Side-chain substitutions in a minibinder against an Apibacter acyl-CoA thioesterase

A phenylalanine on a strand of the target, an acyl-CoA thioesterase from Apibacter, lies where two helices of an 89-residue minibinder meet its surface. The structures and binding effects described here all come from computation, and experiments might show otherwise.

Target sequence: MLYQAKRWVRPEDLNPHNTLFAGRLLDWVNEQIGIATVVHLKNNKFAARNISNINFLSPARSGEVIEIGVEMINMGKSSITFKAEVFNYSTQKKMLTIDKIIMVCLDDGGNPIPHGLIF

Starting binder: SRAERERERRELLAYMADVLLTDLSALPFSPEIKERIKRAKYAYAKKHVPALVEWLRRNRSDADYERFAGRLRAAEDYDELREAVRELR

Predicted complex (target, then binder):
């Protein structure tokens, strides 16, 4: 299952040198990971257990369109594993990749619990 | 054009600095995960150090070049590179 969002880089998203703020990019990526997780875990609590192989690759500029993609690649008993990629349609370059994001389903006490889903 | 190439270079170096200096405190990650993000920031920024040093030589004072070029080249981790870049700005 692939979760995608497109964003138009606007003047308010830019650092003083006309590239997308890295903080804004990370906020959008985190939001898309959260959305992908909520779709599966619904009302359960969850947390990022691990994020591996984060690669910053290239910038985006005003007027460029980017796509933030999050894809489920595996499912454990209490966990869902995603990968993420941000692609810049205007430059045809990847902006950021994350090879694995492991989200863990939690009870109210913060302990891992089975989510009951089947991959 | 030369003007376009110089603008693009400046923008890329500014993005590299922005990646390196971005505050992670608002992100809901464990300290261990934040350390992984810092290593990724360092790896990206380090690739651009030669271009930053050349930009300094061409665009900043001799005093700034002398103060920062060696520090940028010698930085071996996120904290060293981040501090050098923060002081440079």
């Amino acid at each position: 299952m692939l979760y995608q969002a497109k964003r138009w880089v606007r003047p308010e998203d830019l650092n003083p040198h006309n590239t997308l703020f890295a903080g804004r990019l990370l906020d959008w990526v985190n939001e898309q990971i959260g959305i992908a997780t909520v779709v599966h875990l619904k009302n359960n609590k969850f947390a990022a257990r691990n994020i591996s192989n984060i690669n910053f690759l290239s910038p985006a500029r005003s007027g460029e369109v980017i796509e933030i993609g999050v894809e489920m690649i595996n499912m454990g008993k209490s966990s869902i594993t995603f990968k993420a990629e941000v692609f810049n349609y205007s430059t045809q370059k990847k902006m950021l990749t994350i090879d694995k994001i492991i989200m863990v389903c939690l009870d109210d006490g913060g302990n891992p619990i089975p989510h009951g889903l089947i991959f | 054009s030369r003007a376009e190439r110089e603008r693009e270079r400046r923008e890329l170096l500014a993005y590299m600095a922005d990646v390196l200096l971005t505050d992670l405190s608002a992100l809901p990650f464990s300290p261990e995960i934040k350390e992984r993000i810092k290593r990724a920031k360092y790896a990206y920024a380090k690739k651009h150090v030669p271009a930053l040093v050349e930009w300094l030589r061409r665009n900043r004072s001799d005093a700034d070049y002398e103060r920062f070029a060696g520090r940028l080249r010698a930085a071996e981790d996120y904290d060293e590179l981040r501090e050098a870049v923060r002081e440079l700005r």

The phenylalanine is target F56. Binder helix 2 runs along the strand residues from A48 to F56, helix 1 faces the target loops carrying H17 and R61, and the binder's connecting loop meets the target helix around L26. Every substitution is in the binder, and each trial is made from and compared with the running best, initially the starting design.

In trial 1, I37E is predicted to impair binding severely. Binder I37, on helix 2, packs against target I54, whereas the variant cannot be placed on the target with confidence. A likely cause is the cost of burying a carboxylate against a nonpolar side chain.

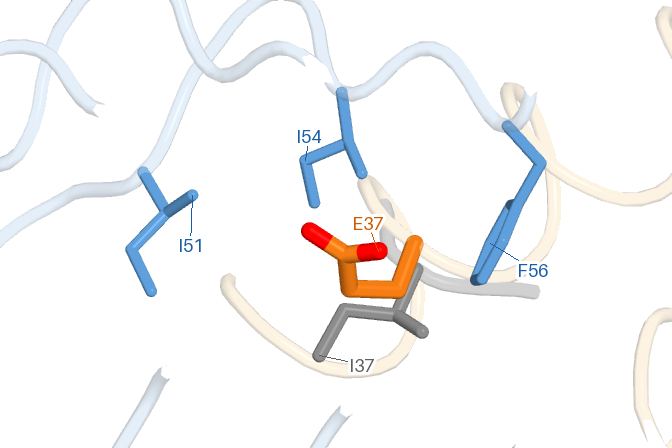
I37E near target I51, I54 and F56, with the variant laid onto the earlier pose (old side chain gray, new orange, target blue). Only one of the repeated predictions is pictured each time, with dashes for its possible hydrogen bonds; the description keeps to bonds found in a majority of the models.

Trial 2, L27F+Y44F, is predicted to improve binding and becomes the running best. In the binder loop, F27 keeps the leucine's contact with target L26 and also reaches D27. On helix 2, F44 packs against target F56 and L57 just as the tyrosine does. Broader loop packing and the removal of a hydroxyl beside nonpolar residues could each help, but this trial cannot separate them.

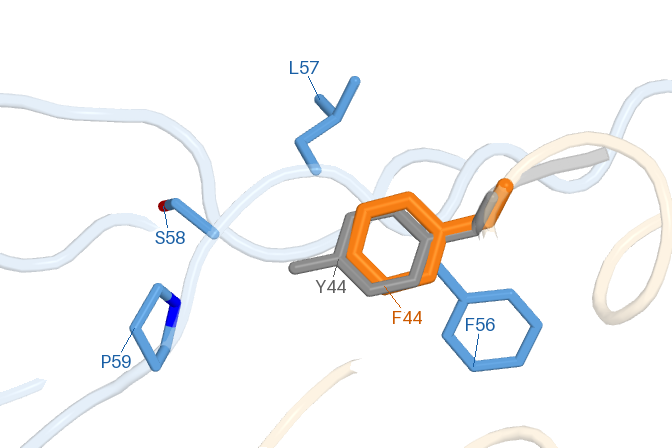
Y44F beside target F56, L57, S58 and P59.

A large loss of predicted binding follows R7W+F27N in trial 3. Binder R7, on helix 1, lies near the like charge of target R61, and binder F27 rests on target L26 and D27. The variant has no reliable pose. Any relief of charge repulsion may be outweighed by the lost ring at 27 or the bulk of tryptophan.

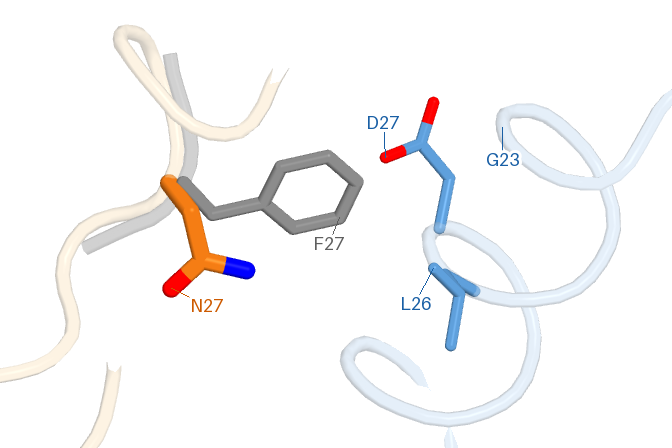
F27N near target G23, L26 and D27.

E11D, in trial 4, is predicted to improve binding and is carried forward. Both acids at this helix 1 position pack against target T19 and R61 and form a salt bridge with R61. The unchanged contacts do not explain the gain, although the shorter aspartate may give up less flexibility on pairing.

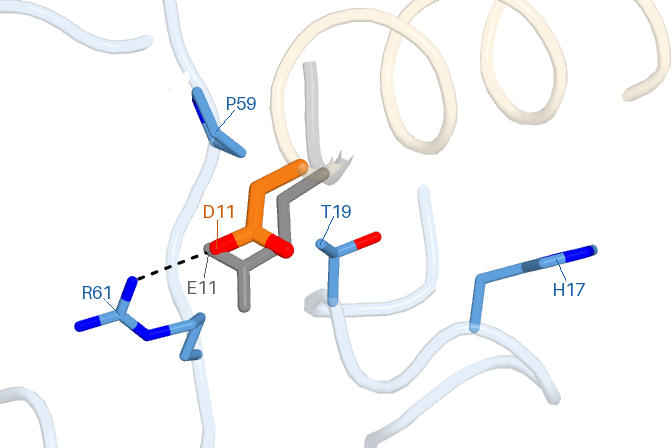
E11D among target H17, T19, P59 and R61.

Trial 5 introduces F27Y+F29V, which is predicted to impair binding. Binder Y27 only grazes target L26 and loses the contact with D27. Binder F29 packs against target N30 and I51, but the smaller valine makes no lasting contact. The loop's looser fit probably accounts for the decline, though neither substitution is isolated.

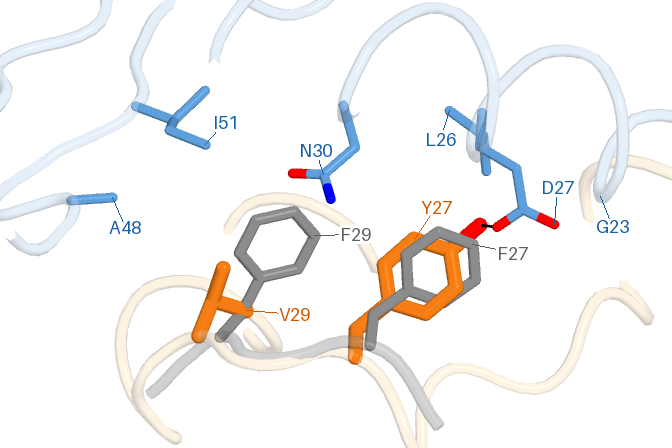
F27Y+F29V facing target G23, L26, D27, N30, A48 and I51.

With Y15E+F44M in trial 6, predicted binding falls sharply and no dependable pose remains. In the running best, Y15 on binder helix 1 packs against target L25, S58 and P59 and hydrogen-bonds to the M95 backbone, while binder F44 covers target F56 and L57. The pair removes both rings and brings a charge to a largely nonpolar patch, and either effect could be responsible.

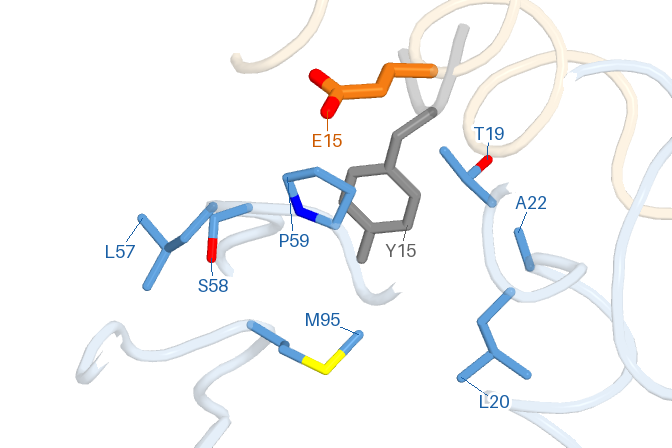
Y15E, laid onto the earlier pose, near target T19, L20, A22, L57, S58, P59 and M95.

R7W+Y15S is predicted to impair binding greatly in trial 7. Binder R7 packs against target R61 despite their shared charge, and serine is probably too short to fill the tyrosine's place among target L25, S58 and P59. The variant's placement is uncertain, and the tryptophan's share of the loss is unknown.

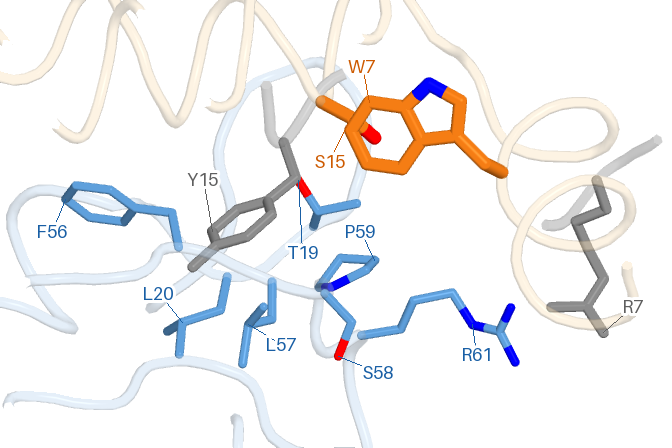
R7W+Y15S, laid onto the earlier pose, near target T19, L20, F56, L57, S58, P59 and R61.

In trial 8, F27H+F44V is predicted to impair binding heavily, again leaving no trustworthy pose. Histidine offers target L26 and D27 a smaller, more polar ring, and valine has less reach toward target F56 and L57. Weaker nonpolar packing at either position is a plausible cause.

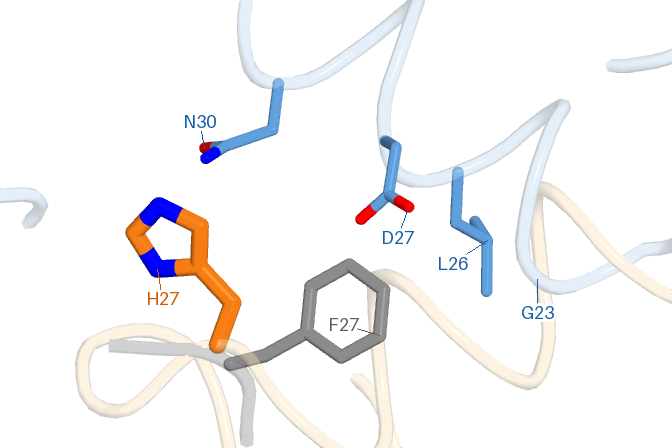
F27H, laid onto the earlier pose, near target G23, L26, D27 and N30.

Trial 9 tests D11Q, which is predicted to impair binding. The glutamine still packs against target T19 and R61, but a neutral hydrogen bond to R61 replaces the salt bridge. This suggests that the negative charge itself contributes.

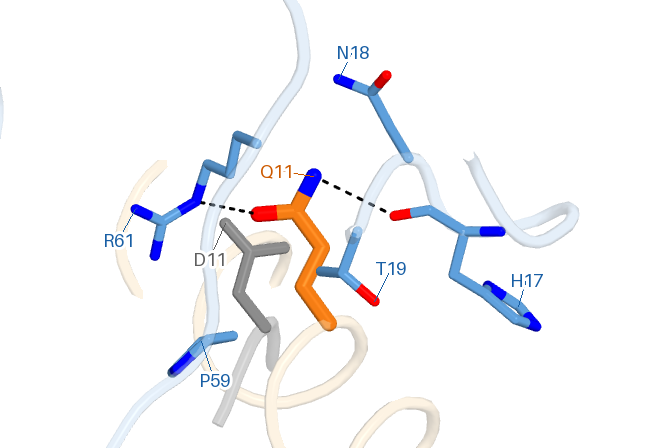
D11Q among target H17, N18, T19, P59 and R61.

For D11N in trial 10, the predicted impairment is large. Asparagine is close to aspartate in size and still touches and hydrogen-bonds to target R61, yet it loses both the salt bridge and the packing on target T19. Both amides thus fare worse than aspartate, and the missing T19 contact may explain why the shorter one suffers more.

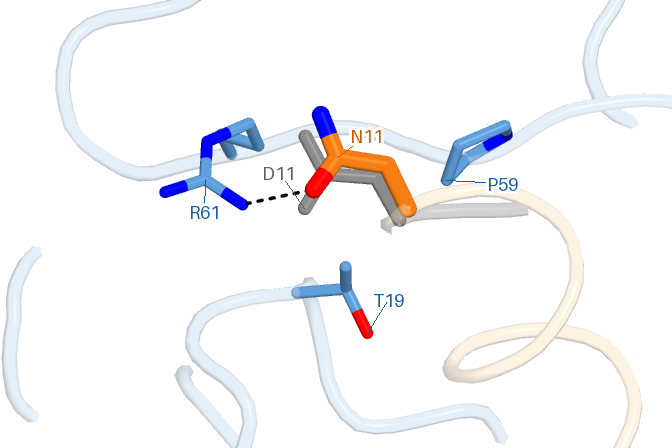
D11N beside target T19, P59 and R61.

Y15F is predicted to improve binding in trial 11 and joins the running best. The ring stays against target L25, S58 and P59, while the hydrogen bond to the M95 backbone disappears, as does packing between binder D18 and target N15. Lost contacts alone do not explain a gain. The hydroxyl may cost more to strip of water than its hydrogen bond repays.

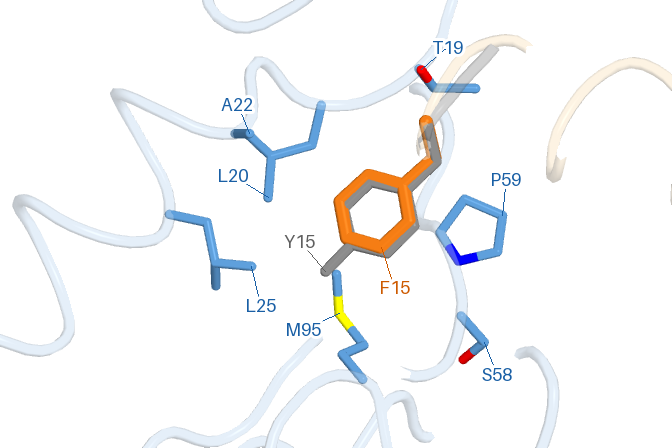
Y15F among target T19, L20, A22, L25, S58, P59 and M95.

In trial 12, F44A brings a steep drop in predicted binding. The alanine touches target F56 but no longer L57, and binder A40 loses its own contact with F56. Binder M16 now reaches target L57, apparently without making up for the ring. This single substitution points to a need for nonpolar bulk at 44.

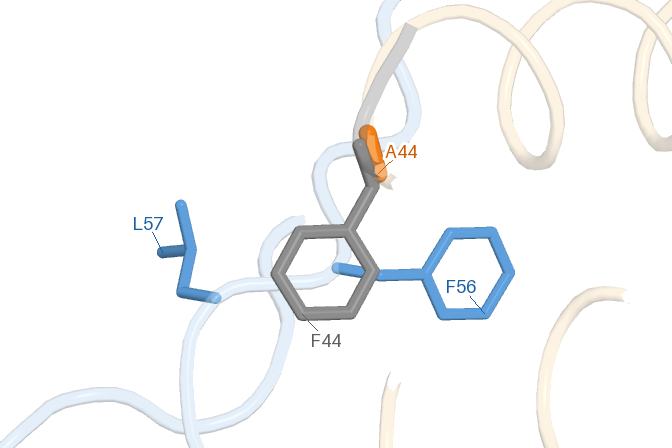
F44A opposite target F56 and L57.

Trial 13, R36K+R89Q, is predicted to improve binding, and both substitutions are kept. On helix 2, lysine preserves the arginine's hydrogen bond to target N50. At the binder's C-terminus, Q89 hydrogen-bonds to target H17, which the arginine only brushes, and binder D18 regains its packing on target N15. The new hydrogen bond may contribute, but the gain belongs to the pair.

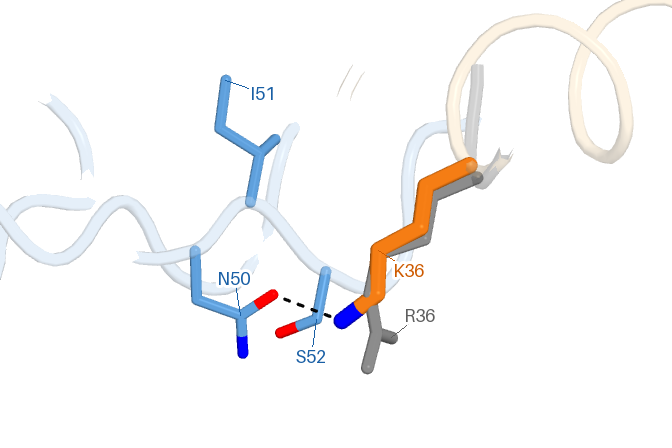
R36K beside target N50, I51 and S52.

I37E, applied to the current running best in trial 14, is predicted to impair binding. The glutamate makes only glancing contact with target L26 and I54, in place of the isoleucine's packing on I54. The binder loop also shifts: T22 packs against target G23 and hydrogen-bonds to its backbone, F27 trades target D27 for I51, and F29 leaves target N30. As in trial 1, an acid seems poorly suited to this nonpolar spot.

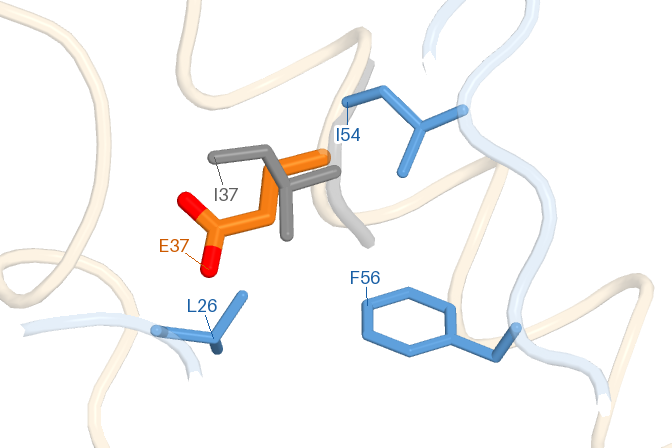
I37E near target L26, I54 and F56.

In trial 15, F44Y is predicted to impair binding markedly. The tyrosine still packs against target F56 and L57, and binder T22 even gains packing and a backbone hydrogen bond with target G23, so the contacts do not account for the loss. The hydroxyl may be hard to accommodate beside nonpolar side chains, which would suggest that Y44F contributes to the gain in trial 2.

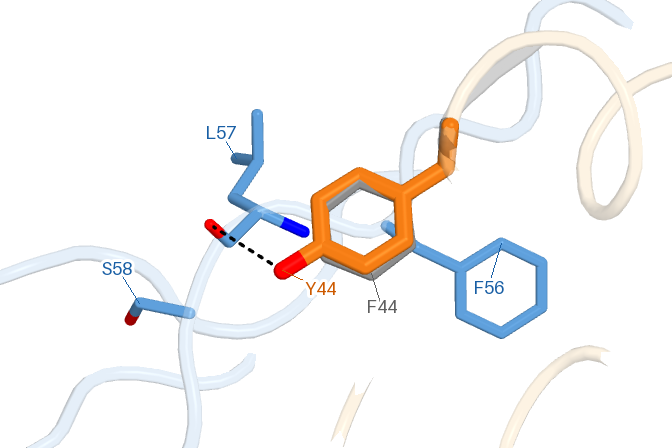
F44Y beside target F56, L57 and S58.

Trial 16 combines F27Y+A40E and is predicted to impair binding severely. Binder Y27 hydrogen-bonds to target D27 and the G23 backbone, and packs on L26, D27 and N30 where the phenylalanine covers G23, L26 and D27. On helix 2, A40 fits against target I54 and F56, whereas E40 leaves F56 to pack and form backbone hydrogen bonds with N53 and I54. Binder F44 loses target L57 and binder F29 loses target N30, although binder F15 and T22 gain contacts. The added polar bonds may not repay the disturbed packing, but neither substitution can be blamed alone.

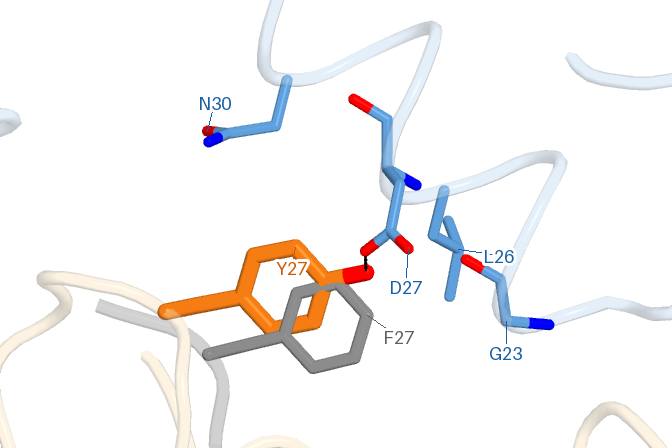
F27Y near target G23, L26, D27 and N30.

The best design overall comes from trial 13 and carries E11D+Y15F+L27F+R36K+Y44F+R89Q. It is predicted to bind far better than the starting design, and its interface is modelled with confidence.

Final binder: SRAERERERRDLLAFMADVLLTDLSAFPFSPEIKEKIKRAKYAFAKKHVPALVEWLRRNRSDADYERFAGRLRAAEDYDELREAVRELQ

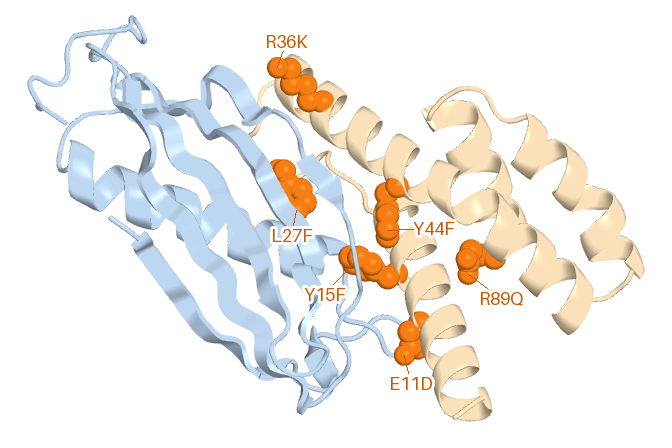
The final complex, with the target pale blue, the binder pale orange and side chains that differ from the start as orange spheres.

The predictions favor a binder that covers the target's nonpolar patches closely. Phenylalanine is preferred to tyrosine at binder 44, against target F56 and L57, and at binder 15, against target L25, S58 and P59. Isoleucine suits binder 37 over target I54. Phenylalanines at binder 27 and 29 and alanine at 40 are also retained, though the evidence for them comes only from paired substitutions. Binder V19, I33 and K41 add packing but are untested.

Among polar contacts, the predictions favor an acid at binder 11, aspartate over glutamate, to pair with target R61. Binder K36 and Q89, favored as a pair, hydrogen-bond to target N50 and H17, and the untested binder D18 bonds to target N15 and the A22 backbone. The changes to avoid are a neutral amide at 11, an acid at 37, and a small or hydroxyl-bearing side chain at 44. Trading nonpolar packing for extra hydrogen bonds also appears unlikely to improve predicted binding at this site.